# Designing a minibinder against a DUF2877 protein

How can a small helical protein grip a surface where greasy strand residues lie beside charged ones? It must cover the hydrocarbon without stranding charges away from water or a partner. Here a 91-residue minibinder faces such a site on a DUF2877 domain-containing protein from Bacillaceae.

Target sequence: MVNNIKGGVISSLLLPLIHKIEIGQVHSLFKRGINIEFDDTHLFLSATTKPLSAFGINIAPNKLEDIKRYVKVGDLVVKKQHALVIYSESDIVAIHYDDLSVLDLSFPVVTCQKNAIQETMLYRVLEQSNLTEHIGLVMDDTTVEKIKQLTHLPKKDKHAQHALIDYFLGRGIGLTPSGDDLLMGYTMAVMAFSASSDWLGSLAYKVSENKTTYISIAYFHALLHDHLSENFVALVKLLDENNREMIDRVIKTIQNYGHTSGYDTLYGFWLGLTMVSKS

Starting binder: MEKEIKKNREIIKQMIERLRQFLEENPSASEKVRRILRQLIRMLQEGDPDAPREVAQALEYLKDREEFRGISKELLELFEKIMKENYEEEK

Here is the predicted structure of the unmutated complex.
């Protein structure tokens, strides 16, 4: 029996990568979706009621729940001419990708200037959010010192930057450890203002050493290729936002993402904004 | 041509037979391995003329996985032989 799924939304990053996909496997199953692993690409299959991942396809929620009932970790996924096909013991799932709506997840352009960062409503809201009470990192003396170094980034010192990245990369538990999320948020701020090309180079180098999870590495690569998951595109755009309700709503959505991942990313972003504002 | 379609169907038939035979001959294989082999059979049964190539690609993808390392190599060699023998008869 073939369950044909048509319609939904696809990331602007993922759509061009589909032609490079051949064979993969279901990697993990979560309440919000299914991670599928390919040799050189990641795919997150989720519901249209949720924010789209940078590597995302979102389908109707009832179709996602149907799939989750019988798809298992390790099931083969085959790219065919017009569909990604998941083979299970019961149904074959064909996710048709030709008629998906494309959502632009490219890194947004903001008008905020470096010298105005600390006067933005977003910066003030983040500063008042007690983020360190909710992140998944233990705020011991070593972590506090490394955070201080992030806010006073040693520009043009690759060894110091590598040491900072080595401290955070892979630190924590889960498929996106807290240190990875912090580095991701920090780097988002660096990229929003083009504040440090040497930091981007250091991050790319350390990510290439494969010393964290497959999932985090995929999202670091998306970031370094100027793409963000939908909720983080919204976050960067808040730099130009003056509506407090809008800011609170977007931040709350991110705070509810994962156990600590949302908080970790928000904290990293605030640290990066702090560093950039001191330029 | 009609002959090429008939040869492709024969290749698919032989691949299915060998996968089923492998499952019978290896009852101690893990459920993870057995599940994947049944999925390869499902791929071949769909009638897609590309199924033999897709199954070979799946086995190539799996060969570096601990549970499949030797199994994938064995099956790939077998399927290459099946395809080679059917093309040689055409010549």
């Amino acid at each position: 029996m073939v369950n044909n799924i048509k319609g939904g939304v696809i990331s602007s990053l993922l759509l061009p990568l589909i032609h490079k996909i051949e064979i993969g496997q279901v990697h993990s199953l979560f309440k919000r979706g299914i991670n599928i692993e390919f040799d050189d690409t990641h795919l997150f299959l989720s519901a249209t009621t949720k924010p789209l991942s940078a590597f995302g396809i979102n389908i109707a929620p009832n179709k996602l729940e149907d799939i989750k009932r019988y798809v298992k970790v390790g099931d083969l996924v085959v790219k065919k001419q017009h569909a990604l096909v998941i083979y299970s013991e019961s149904d074959i799932v064909a996710i048709h990708y030709d008629d998906l709506s494309v959502l632009d997840l490219s890194f947004p352009v903001v008008t905020c200037q470096k010298n105005a960062i600390q006067e933005t409503m977003l910066y003030r809201v983040l500063e008042q959010s007690n983020l360190t009470e909710h992140i998944g990192l233990v705020m011991d003396d070593t972590t506090v010192e490394k955070i201080k170094q992030l806010t006073h980034l040693p520009k043009k010192d690759k060894h110091a930057q590598h040491a900072l990245i080595d401290y955070f990369l892979g630190r924590g538990i889960g498929l996106t450890p807290s240190g990875d999320d912090l580095l991701m948020g920090y780097t988002m701020a660096v990229m929003a203002f083009s504040a440090s090309s040497d930091w981007l180079g250091s991050l790319a180098y350390k990510v290439s050493e494969n010393k964290t999870t497959y999932i985090s590495i995929a999202y670091f690569h998306a970031l370094l290729h100027d793409h963000l998951s939908e909720n983080f595109v919204a976050l960067v755009k808040l730099l130009d936002e003056n509506n407090r309700e809008m800011i609170d709503r977007v931040i709350k959505t991110i705070q509810n993402y994962g156990h600590t991942s949302g908080y970790d990313t928000l904290y990293g972003f605030w640290l990066g904004l702090t560093m950039v504002s001191k330029s | 041509m009609e002959k090429e379609i008939k040869k492709n169907r024969e290749i698919i038939k032989q691949m299915i037979e060998r996968l089923r035979q492998f499952l019978e001959e290896n009852p101690s294989a893990s459920e993870k391995v057995r599940r994947i082999l049944r999925q390869l059979i499902r791929m071949l049964q769909e009638g897609d003329p590309d199924a033999p190539r897709e199954v070979a690609q799946a086995l190539e993808y799996l060969k570096d996985r601990e549970e499949f390392r030797g199994i994938s190599k064995e099956l790939l060699e077998l399927f290459e032989k099946i395809m080679k023998e059917n093309y040689e008869e055409e010549k």

All structures and outcomes are model predictions, so experiments might disagree. Each round edits the reference, meaning the best binder so far, and is compared with it.

## Round 1

What is the expected binding outcome of R38M+Q39Y?

Result: Probably greatly diminished binding. In the reference's helix 2, Arg38 forms a salt bridge with target Glu89, while Gln39 hydrogen-bonds to target Asp75 and the backbone of Leu76 and Tyr87. Methionine lacks the charge, and tyrosine is unlikely to reproduce that network. No reliable bound structure emerges.

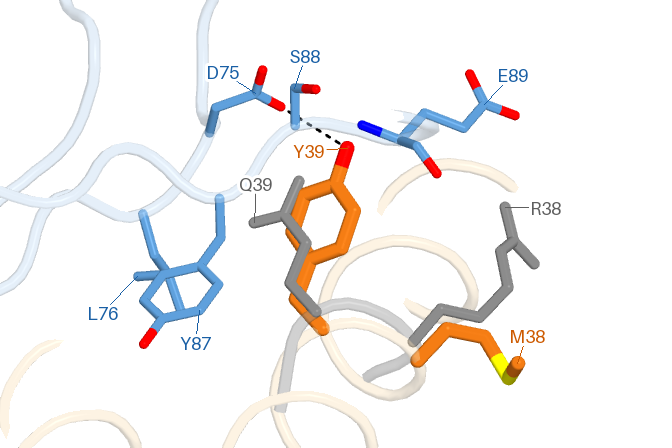
R38M+Q39Y near target Asp75, Tyr87 and Glu89, with old side chains gray, new ones orange and target residues blue. Only one of the repeated predictions is pictured each time, with dashes for its possible hydrogen bonds; a bond that most other predictions lack is treated as absent in the text.

## Round 2

Does R35D+R38K+E54Y strengthen the binder's hold?

Result: No, predicted binding is far weaker. The reference's Arg35, Arg38 and Glu54 pair with target Asp75, Glu89 and Lys80, respectively. Aspartate at 35 may repel the nearby acids, though the variant's placement is too uncertain to tell.

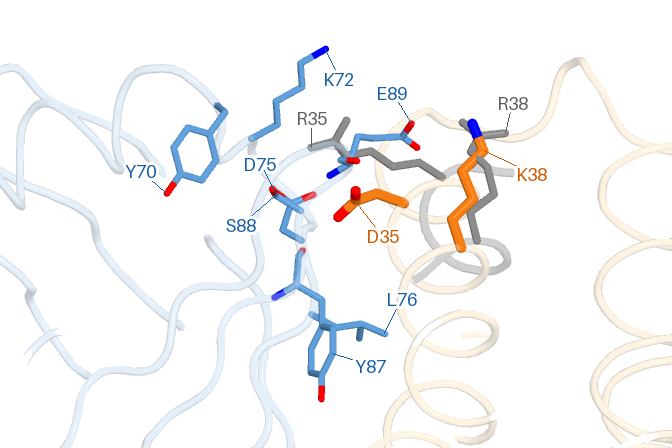
R35D+R38K near target Asp75 and Glu89, with the variant overlaid on the reference pose.

## Round 3

Does E54D+R65I make the binder bind better?

Result: No, it is predicted to bind worse. Asp54 in helix 3, like the longer glutamate, touches target Val78 and pairs with Lys80. Loop position 65 only grazes target Gln25 either way. These contacts leave the decline unexplained.

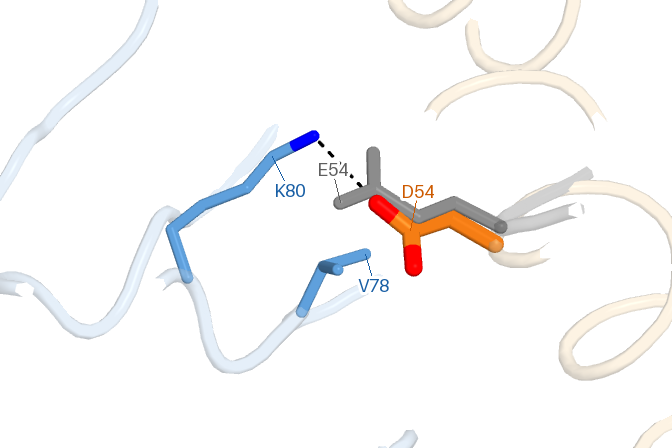
E54D beside target Val78 and Lys80.

## Round 4

Up, down or flat: binding after M43I+D64K?

Result: Up, by prediction. Ile43 in helix 2 keeps methionine's contact with target Tyr87 but loses Val78. In helix 3, Lys64 pairs with target Asp39, where aspartate had no steady partner, and binder Arg65 gains a salt bridge to target Glu37. Better charge matching plausibly helps. Both edits enter the reference.

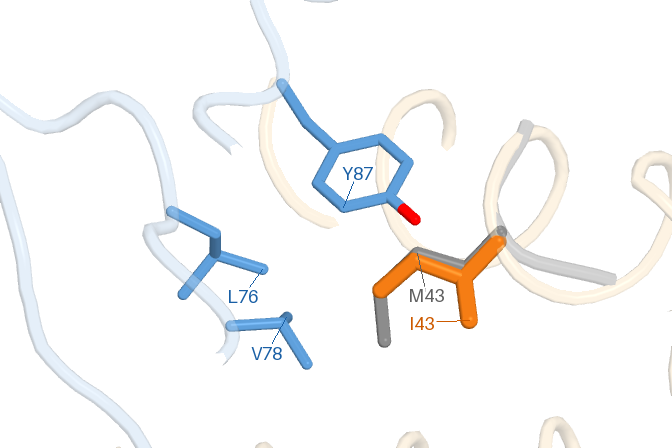
M43I near target Val78 and Tyr87.

## Round 5

Would you expect I36V+R65K to help the binder engage?

Result: Yes, it should help. The smaller Val36 in helix 2 still rests on target Leu76, and Lys65 preserves the pairing with target Glu37. Nearby packing increases, while binder Asp48 loses its salt bridge to target Lys80, so the cause is unclear. Both edits carry forward.

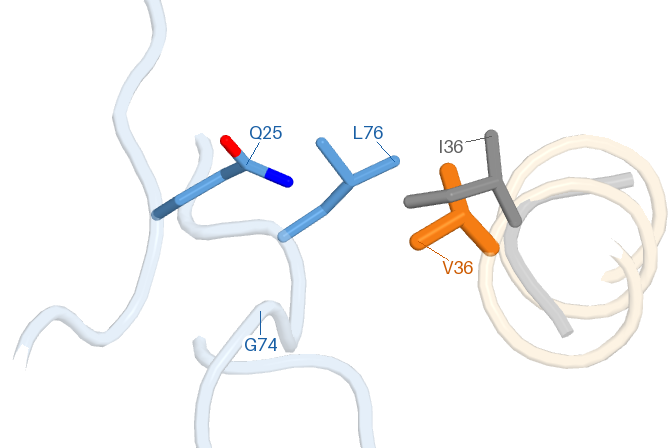
I36V beside target Leu76.

## Round 6

Is L19I+R42M+E54I better, worse or equivalent?

Result: A better binder, as modelled. Met42 in helix 2 gives up arginine's hydrogen bond to the target's Ser88 backbone, keeps Tyr87 and Ile92, and adds Ser90. Ile54 stays on target Val78 but loses the Lys80 salt bridge. Position 19 in helix 1 has no steady target contact before or after. Nonpolar side chains may suit these greasy patches, although no edit is tested alone. All three are kept.

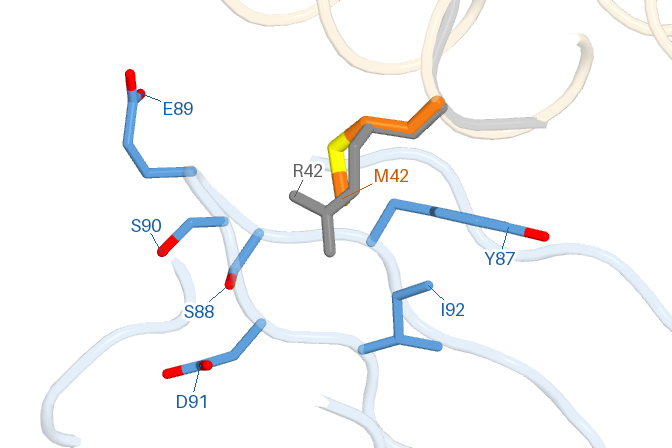
R42M against target Tyr87, Ser90 and Ile92.

## Round 7

What is the expected binding outcome of R35Y+Q39W?

Result: Probably much diminished binding. Tyr35 hydrogen-bonds to target Asp75 but cannot replace arginine's salt bridges to Asp75 and Glu89. Trp39 loses glutamine's hydrogen bonds to target Asp75, Leu76 and Tyr87. Binder Val36 and Leu40 also leave target Leu76, suggesting that the rings displace helix 2.

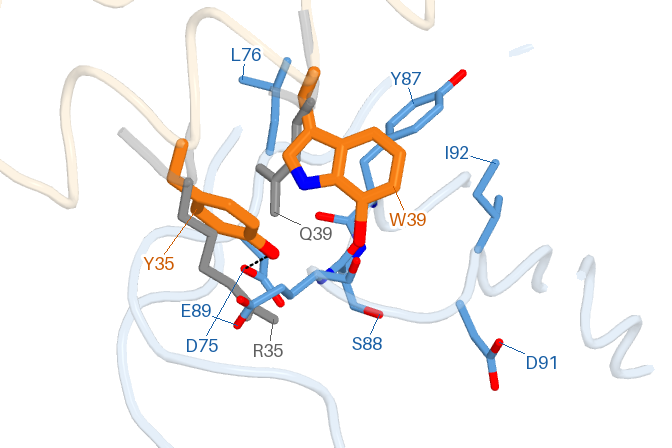
R35Y+Q39W near target Asp75, Tyr87 and Glu89.

## Round 8

Does V36Y+A58F+K65S strengthen the binder's hold?

Result: No, predicted binding falls sharply, with no dependable docked arrangement. The reference's Val36 and Ala58 sit against target Leu76 and Ile23, where rings may not fit. Serine also removes the charge that paired Lys65 with target Glu37.

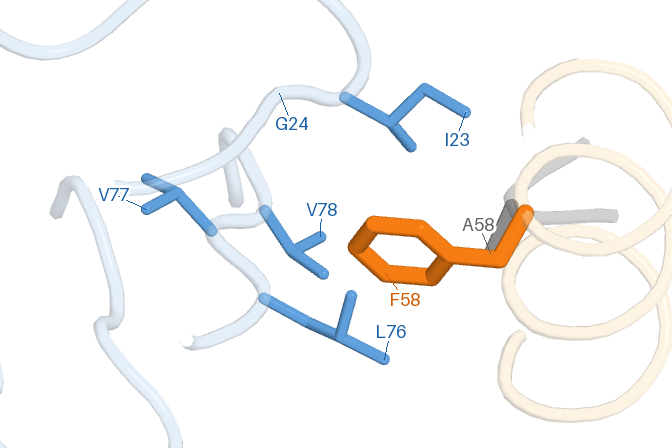
A58F near target Ile23 and Leu76.

## Round 9

Does E46S+D48E make the binder bind better?

Result: No, predicted binding stays about the same. Ser46 in helix 2 loses glutamate's contacts with target Lys80 and Tyr87. Loop position 48, paired with Lys80 again in the current reference, keeps that salt bridge as glutamate. One acid may suffice here. Neither edit is kept.

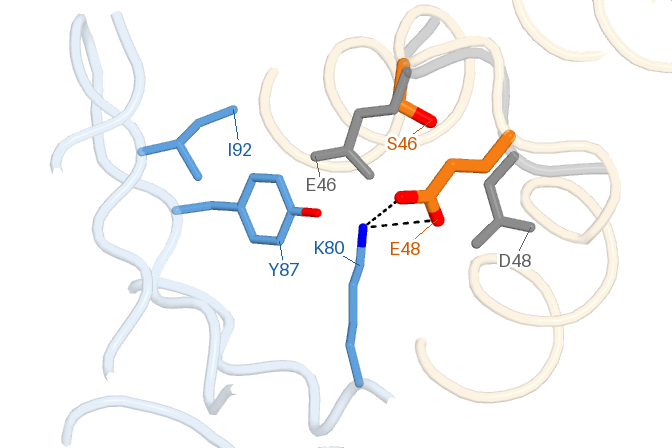
E46S+D48E near target Lys80 and Tyr87.

## Round 10

Up, down or flat: binding after Y61F+L62I?

Result: Essentially flat, by prediction. Phe61 in helix 3 loses tyrosine's hydrogen bond to the target's Glu37 backbone but still covers Ile23, Gly24 and Gln25, so the ring may matter more than the hydroxyl. Ile62 keeps target Gln25 but loses Leu76. The reference stands.

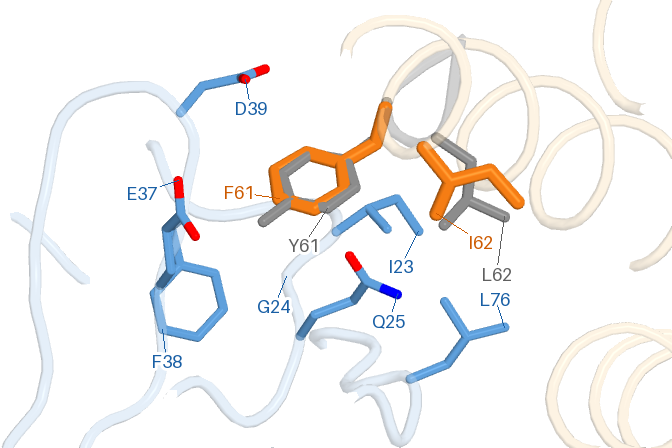
Y61F+L62I near target Ile23, Gln25, Glu37 and Leu76.

## Round 11

Would you expect L62F+F68N to help the binder engage?

Result: No, it should hinder engagement greatly. Phe62 touches target Gln25 and Leu76 as leucine did, and loop position 68 loses only a glancing contact with Gln25. Binder Arg35 and Gln39 each lose a hydrogen bond to the target backbone, perhaps because the binder's own packing shifts.

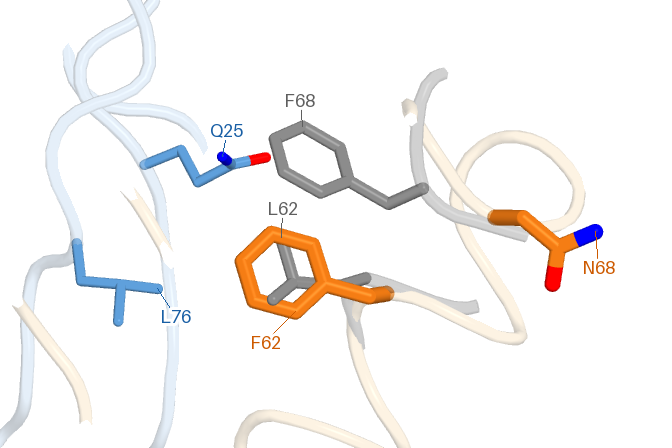
L62F+F68N near target Gln25 and Leu76.

## Round 12

Is M42H+E46D better, worse or equivalent?

Result: A worse binder, as modelled. His42 only brushes the target, whereas methionine lay against Tyr87, Ser90 and Ile92. Asp46 keeps its polar links to target Lys80 and Tyr87 but no longer packs against the ring. Since round 9 tolerates greater losses at 46, histidine is the likelier cause.

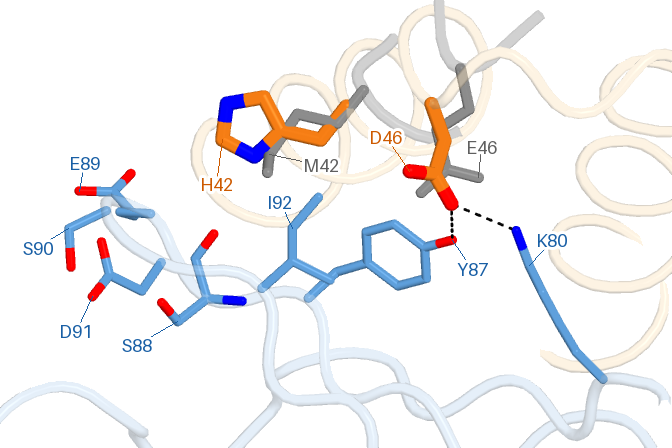
M42H+E46D near target Lys80, Tyr87 and Ile92.

## Round 13

What is the expected binding outcome of I43P+Y61N?

Result: Probably severely diminished binding, with no trustworthy complex. Proline may distort helix 2 where Ile43 meets target Tyr87. Asparagine seems too small and polar to replace Tyr61 across target Ile23, Gly24 and Gln25.

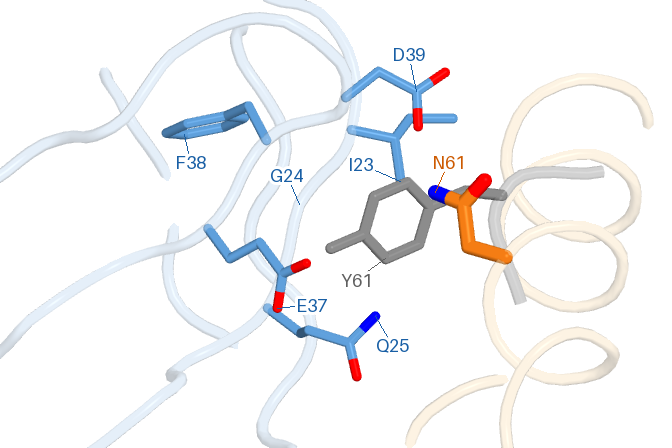
Y61N near target Ile23, Gly24 and Gln25.

## Round 14

Does R18E+Q57R strengthen the binder's hold?

Result: No, predicted binding stays roughly where it was. Arg57 in helix 3 turns glutamine's hydrogen bond with target Glu22 into a salt bridge and still touches Ile23. Competition from water may limit the benefit. Position 18 in helix 1 has no steady target contact either way. Neither edit is kept.

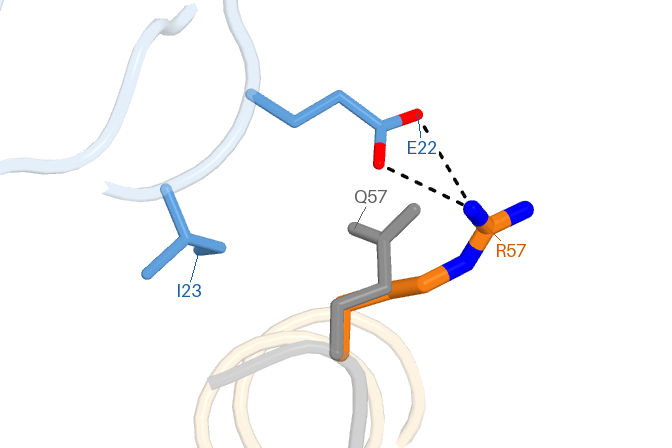
Q57R beside target Glu22 and Ile23.

## What this target wants

The best design comes from round 6 and carries L19I+I36V+R42M+M43I+E54I+D64K+R65K. It is predicted to bind far better than the start, with a confidently modelled interface.

Final binder: MEKEIKKNREIIKQMIERIRQFLEENPSASEKVRRVLRQLIMILQEGDPDAPRIVAQALEYLKKKEEFRGISKELLELFEKIMKENYEEEK

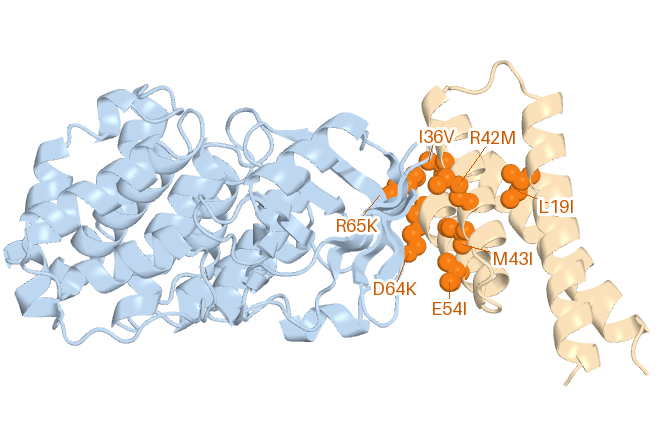
The final complex, with the target pale blue, the binder pale orange and side chains changed from the start as orange spheres.

The predictions favor aliphatic side chains over the target's greasy patches: binder Val36, Leu40 and Leu62 on Leu76, Met42 and Ile43 on Tyr87, and Ile54 on Val78. Binder position 58 suits a small residue and 61 an aromatic ring, both against target Ile23.

They also favor binder Gln39 hydrogen-bonding to the target backbone, with complementary charges around it. Binder Arg35 and Arg38 meet target Asp75 and Glu89, binder Lys64 and Lys65 meet target Asp39 and Glu37, and an acid at binder 46 or 48 meets target Lys80.

The changes to avoid appear to be loss of the positive charge at binder 35, rings at 36, 39, 58 or 62, histidine at 42, proline at 43 and asparagine at 61. Every round combines edits, so these single-position preferences remain inferences.